# Design review: a nanobody against a bacterial FeoA family protein

Target, a bacterial FeoA family protein: MPLSMLNIGDIRQVNKIHGKDETRRFLESLGFVAGSTVSIVSENGGNFIINVKGSRIALSKALASKIFVA

Starting binder, a 123-residue nanobody (VHH): QVQLQESGGGLVQAGGSLRLSCAASERISSFAAIGWFRQAPGREREFLAQILISRDVTYYAESVKDRTTISRDNAKNTVYLEMNNLNADDTGIYFCAASRMIVVGLDPYFDYWGQGTQVTVSS

The site had a helical side, including target F26, S29, L30 and L63, and a strand side, including target N47, I49 and R56 through S60. The binder's CDR2 rested against the helical side. Its CDR3 lay along the strand side, where binder I102 and V104 formed backbone hydrogen bonds with target A58. In the binder's framework, K65 made a salt bridge with target E22.

All structures and binding effects here were computed, and none was tested by experiment. Numbering is sequential along each chain and follows no antibody scheme. Every swap was in the binder, and each variant was built on and compared with the working design, the best one up to that point.

## CDR3 on the strands, CDR2 on the helix

In V103→Y/L106→Y, tyrosines replaced a valine that touched target A58 and a leucine nestled among target N47, A58, L59 and S60. The pair left the nanobody a much weaker predicted binder. No reliable bound structure emerged. The rings may have been too bulky to lie along the strand, but neither swap could be blamed individually.

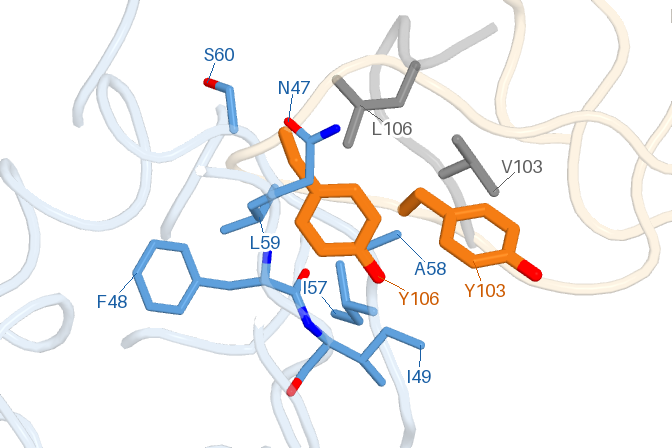
V103→Y/L106→Y laid onto the earlier design's pose, with old side chains in gray, new ones in orange, and target residues including N47, A58, L59 and S60 in blue. Here and below, any dashes link polar atoms that lie close in one sampled model; a bond that most other predictions lack is treated as absent in the text.

R55→E/Y59→N changed CDR2. Binder R55 had lain against target L30 and hydrogen-bonded to the backbone of target S29 and L30, while binder Y59 had rested on target F26. For predicted binding, the combination was strongly detrimental. The binder could not be placed with confidence, so the charge reversal and the loss of an aromatic partner for target F26 both remained possible causes.

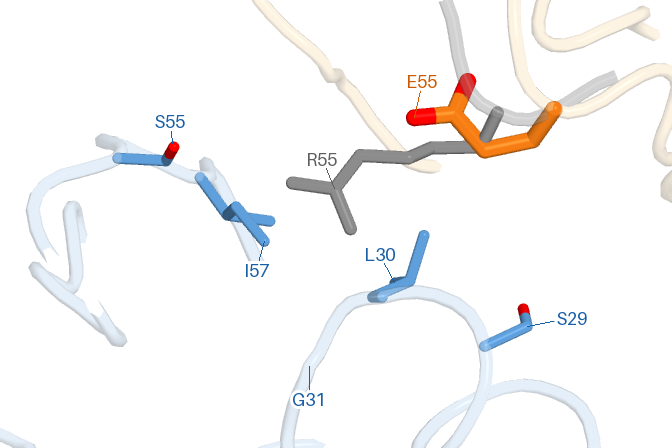
R55→E beside target S29, L30, G31, S55 and I57.

Y109→L replaced a CDR3 tyrosine that spanned target N47, I49 and A58. In the model, this mutant looked like a step backward. The leucine only grazed target A58, which suggested that it lacked the reach and broad face needed to cover the patch.

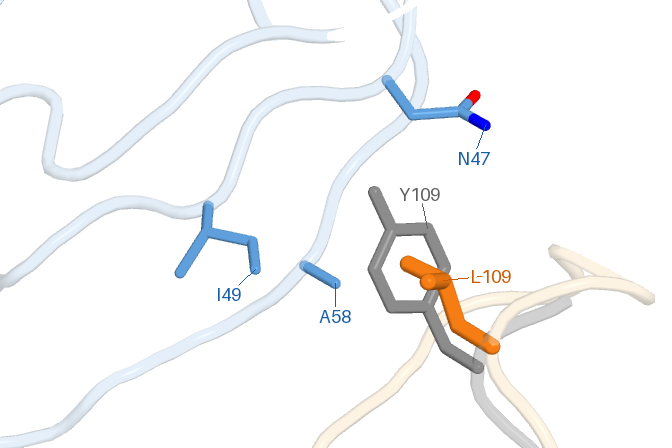
Y109→L with target N47, I49 and A58.

T58→N/V103→P/Y109→L combined that swap with changes at binder T58, which brushed target F26, and binder V103, which touched target A58. Predicted affinity was greatly diminished versus the working design, and the binding geometry was uncertain. Y109→L was already costly alone. Proline, which restricts the backbone, may also have distorted the segment paired with the target strand.

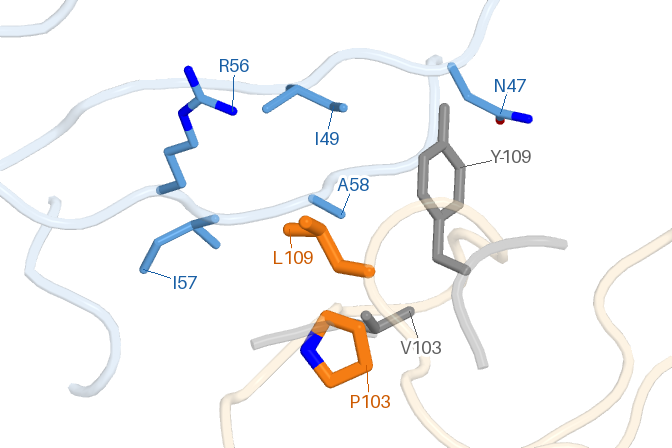
V103→P and Y109→L with target N47, I49, R56, I57 and A58.

L52→I/Y59→L/L106→F altered two binder residues resting on target F26, along with the leucine beside target N47 and A58 through S60. The variant behaved in the model as a severely compromised binder, with no dependable placement on the target. All the new side chains were hydrophobic, so shape probably mattered as well as nonpolar character at one or more of these positions.

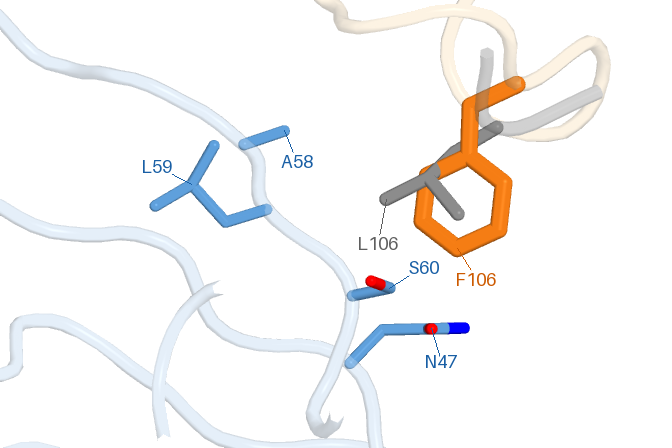
L106→F with target N47, A58, L59 and S60.

## The CDR3 flanks and the CDR2 patch

D107→E lengthened an acidic CDR3 side chain that had no consistent contact with the target. Predicted binding improved, and the variant became the working design. Binder E107 made no lasting contact either, so the contacts did not explain the gain.

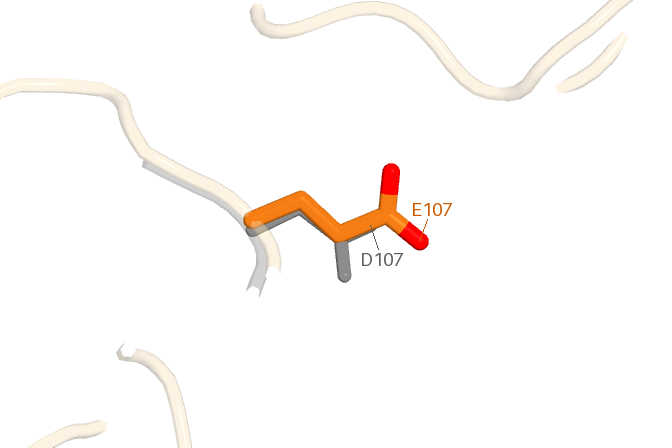
D107→E, with no target residue close enough to be drawn.

S54→R/M101→E/P108→E introduced three charges. Of the old residues, only binder M101 had a regular partner, target I49. The swaps left the nanobody a much weaker predicted binder. Binder E101 lost that contact, R54 made no steady one, and E108 gained a hydrogen bond to target N47. Losing nonpolar cover on target I49 was a plausible cost, although the swaps were not separated.

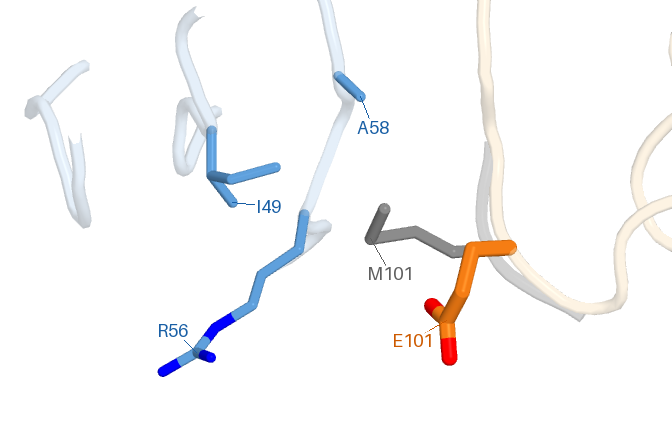
M101→E with target I49, R56 and A58.

L52→P/R55→Y replaced the leucine on target F26 and the arginine bonded to the backbone of target S29 and L30. For modeled binding, this was highly detrimental. Binder P52 still met target F26, and Y55 lay against target S29 and L30 while hydrogen-bonding to target S55. Binder V57 and I102 picked up target S29 and L30, respectively, but binder V103 lost target A58. These contacts did not readily explain so large a drop; proline may have strained CDR2.

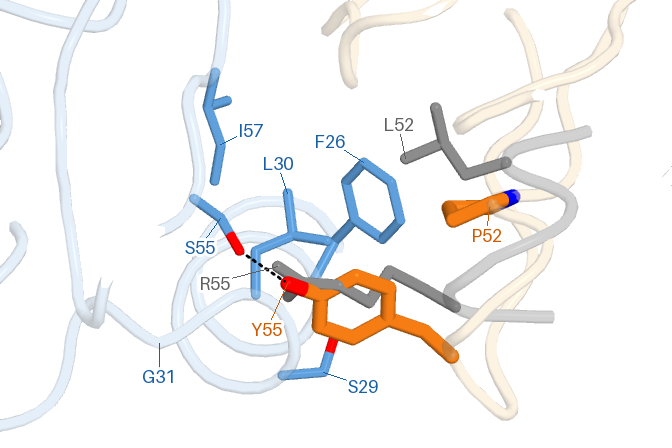
L52→P/R55→Y with target residues including F26, S29, L30 and S55.

R55→G/V57→I/L106→F removed the arginine's side chain from beside target L30, enlarged a valine on target F26, and put a ring in place of the leucine at target A58 through S60. Frankly, the mutant looked like a long step backward in the prediction. No trustworthy complex was obtained. A more flexible CDR2 or crowding at the strand could each have contributed.

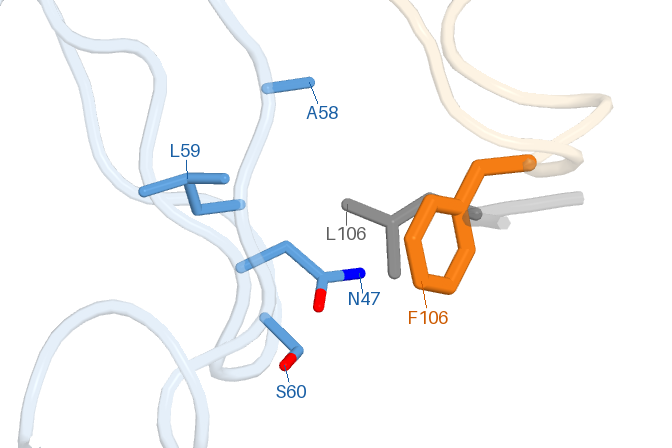
L106→F beside target N47 and A58 through S60.

M101→Q/P108→G exchanged the methionine on target I49 for a polar residue of similar length, and a proline with no regular target partner for glycine. Computed affinity was diminished versus the working design. Neither new residue held a contact. As with glutamate at binder position 101, lost packing against target I49 was a possible cause, but both variants also removed a proline that may have stiffened the loop.

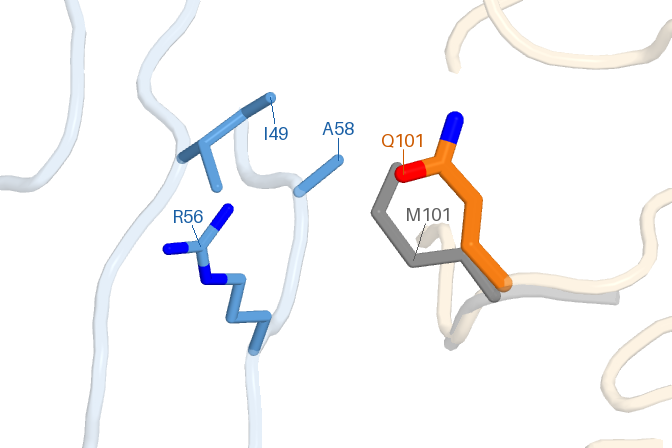
M101→Q with target I49, R56 and A58.

## Around target F26 and the neighboring strands

L52→E/V57→L changed two aliphatic binder residues that leaned on target F26. The variant was predicted to behave as a badly compromised binder, and its position on the target was unresolved. A carboxylate next to a nonpolar ring seemed the likelier problem, since shielding a charge from water is costly, though the larger leucine could not be excluded.

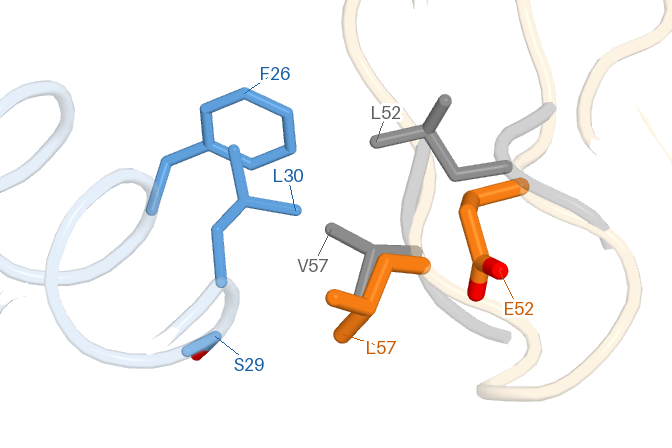
L52→E/V57→L with target F26, S29 and L30.

V57→Q/V104→S/L106→Q made three positions polar. Binder V57 had touched target F26, binder V104 had sat among target F26, L59 and L63, and binder L106 had covered the adjoining strand surface. Modeled binding deteriorated sharply, with no convincing bound arrangement. Together, the swaps probably removed too much of the hydrophobic surface that joined the two sides of the site.

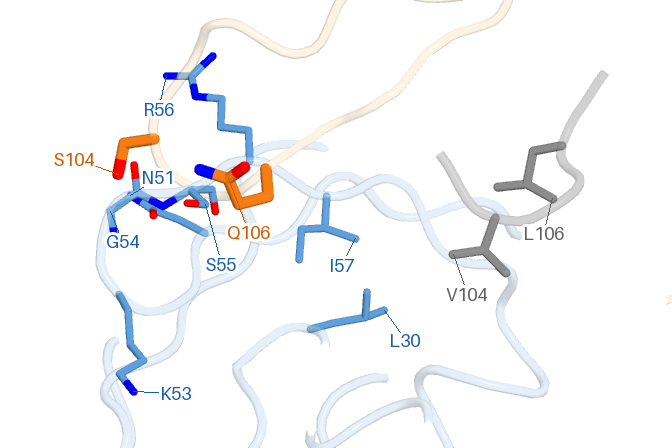
V104→S and L106→Q laid onto the earlier design's pose, with target L30, N51 and K53 through I57.

L52→F/T58→V/L106→I changed a leucine on target F26, a threonine that skimmed the same ring, and the leucine against target N47 and A58 through S60. It left the nanobody a far weaker binder in the model. Binder F52 and V58 kept their predecessors' contacts, while I106 no longer reached target S60. The contact change was small for such a loss; isoleucine's branching near the backbone or phenylalanine's bulk may have fitted poorly.

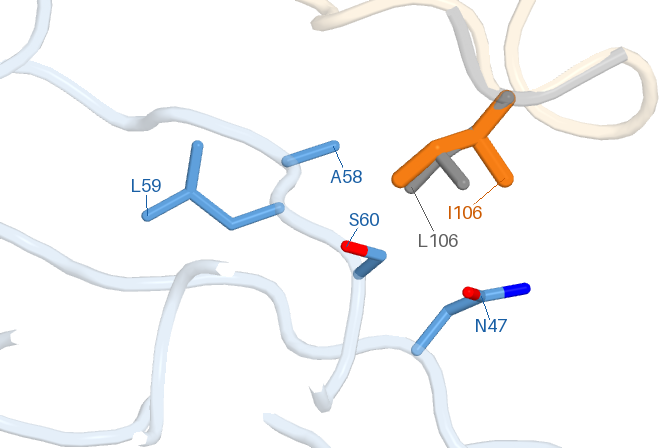
L106→I with target N47, A58, L59 and S60.

M101→E/E107→D put an acid in place of the methionine on target I49 and restored aspartate at a position with no steady target partner. For predicted binding, the pair was strongly detrimental. Neither new residue engaged the target, although binder E62 gained a salt bridge with target K20. The reversion undid an earlier gain, and the loss of methionine packing probably added to the cost, this time with binder P108 intact.

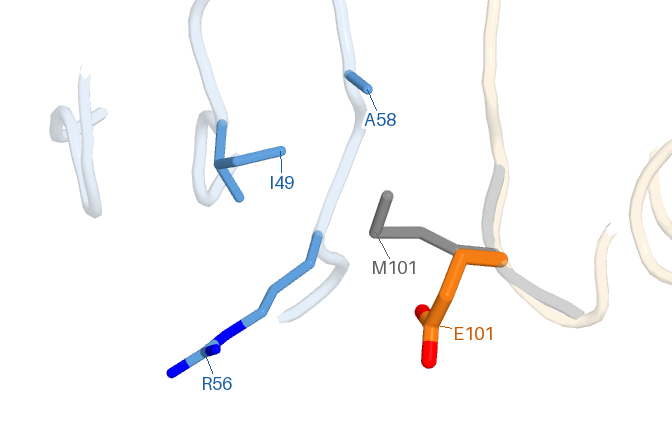
M101→E near target I49, R56 and A58.

## CDR2 along target T23 to L30

R55→F/Y59→W replaced the arginine that bonded to the backbone of target S29 and L30 and the tyrosine on target F26. In the prediction, this mutant looked like an improvement, and both swaps joined E107 in the working design. Binder F55 rested on target L30 without the hydrogen bonds, and W59 spread across target T23, F26 and L63. Binder L52 also reached target L30, and binder E62 paired with target K20. Broader nonpolar coverage of the helices was a likely reason, though the credit belonged to the pair.

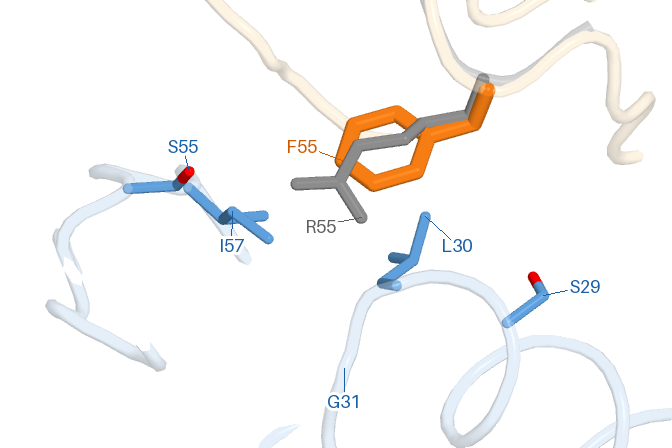
R55→F with target S29, L30, G31, S55 and I57.

A33→V/S54→R/F55→L changed a CDR1 alanine and a CDR2 serine, neither in regular contact with the target, plus the new phenylalanine on target L30. Predicted affinity improved over the working design, and all three swaps were carried forward. Binder V33 and R54 found no stable partners, and L55 only brushed target S29 and L30. Binder L52 lost target L30, and binder W59 lost target L63. The contacts did not account for the gain, which might have come from better-supported loops.

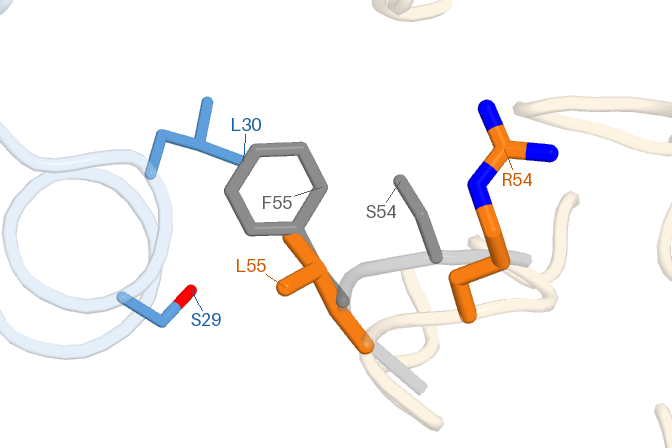
S54→R and F55→L with target S29 and L30.

## CDR3 around target A58

V103→F/Y109→W enlarged the valine on target A58 and the tyrosine across target N47, I49 and A58. The variant behaved in the model as a heavily compromised binder. Binder F103 kept target A58, but W109 only skimmed target I49 and A58. Binder I102 gained contact with target L30, and binder I102 and V104 added backbone hydrogen bonds to target R56 and S60, respectively. Meanwhile, binder V57 and W59 came off target F26, and W59 also left target T23. The larger rings may have reseated CDR3 at the expense of CDR2's hold on the helix.

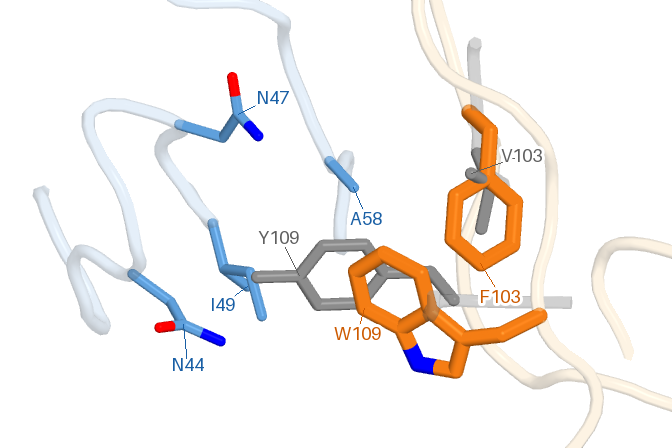
V103→F/Y109→W with target N44, N47, I49 and A58.

V57→Y/I102→L/V104→D changed the valine on target F26, the isoleucine on target I57, and the valine among target F26, L59 and L63. Predicted binding deteriorated greatly, and the binder shifted on the target. Binder Y57 touched target R25, F26 and S29 and hydrogen-bonded to the backbone of target F26, while binder L102 added target L30. Binder D104 kept the valine's neighbors and gained hydrogen bonds to target S60, and the backbone pairing with target A58 survived. Burying a charge among nonpolar residues may have cost more than the new bonds returned, though this swap was not tested alone.

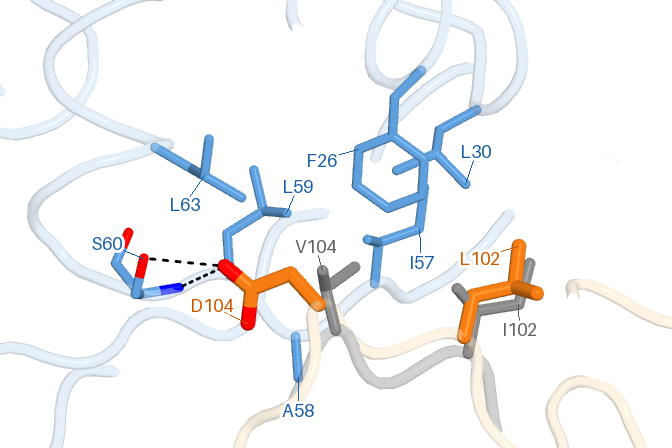
I102→L and V104→D with target F26, L30, I57 through S60, and L63.

L106→F, on its own, replaced the leucine fitted against target N47, A58, L59 and S60. It left the nanobody a much weaker predicted binder. The phenylalanine retained only target N47, and binder L52 lost target F26. The rigid ring apparently could not occupy the leucine's space, which may also have contributed to the losses in the earlier variants containing this swap.

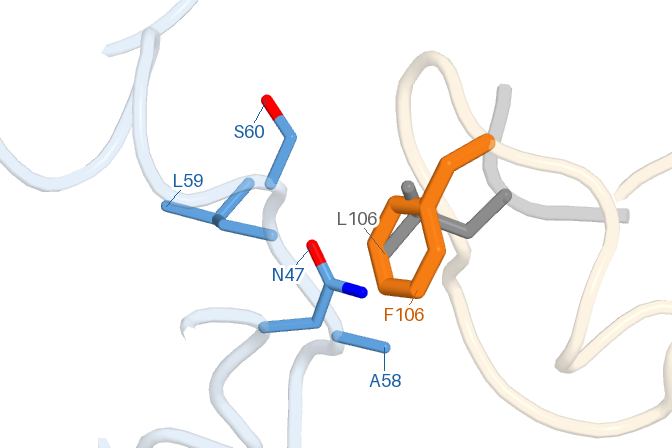
L106→F with target N47 and the strand residues A58, L59 and S60.

## The whole interface

The best design carried A33→V/S54→R/R55→L/Y59→W/D107→E. It was predicted to bind far better than the starting nanobody, and its interface was modeled with confidence.

Its sequence: QVQLQESGGGLVQAGGSLRLSCAASERISSFAVIGWFRQAPGREREFLAQILIRLDVTWYAESVKDRTTISRDNAKNTVYLEMNNLNADDTGIYFCAASRMIVVGLEPYFDYWGQGTQVTVSS

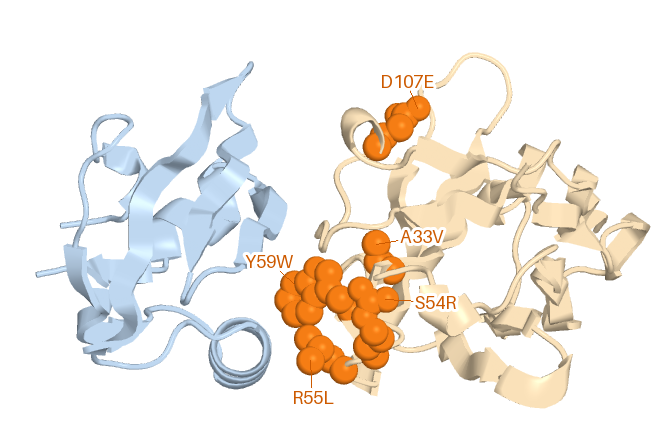
The whole final complex, with the target in pale blue, the binder in pale orange, and side chains that differ from the start as orange spheres.

On the strand side, the predictions favored a CDR3 whose backbone paired with target A58 through binder I102 and V104. The preferred side chains were aliphatic: binder I102 on target I57, V103 on target A58, and V104 among target F26, L59 and L63. Single swaps gave the firmest evidence, favoring leucine over phenylalanine at binder position 106 and tyrosine over leucine at 109. Methionine at binder position 101 also appeared worth keeping, although it was only changed in combination.

On the helical side, the predictions favored nonpolar cover for target F26 from binder L52, V57 and a large aromatic at 59, where tryptophan also reached target T23. Binder position 55 could do without arginine's hydrogen bonds, accepting phenylalanine or leucine alongside other swaps. Binder E62 and K65 formed salt bridges with target K20 and E22, respectively, although K65 also lay near the like charge of target K20. Binder E107, and V33 and R54 as a set with L55, were favored for reasons the contacts did not reveal.

The predictions disfavored variants that put charged or polar groups into the hydrophobic center, proline at binder position 52 or 103, or aromatic rings at 103 or 106. Extra hydrogen bonds did not rescue the variants that gained them. The best predicted binders kept close-fitting side chains on the target's strands and on target F26 at the same time.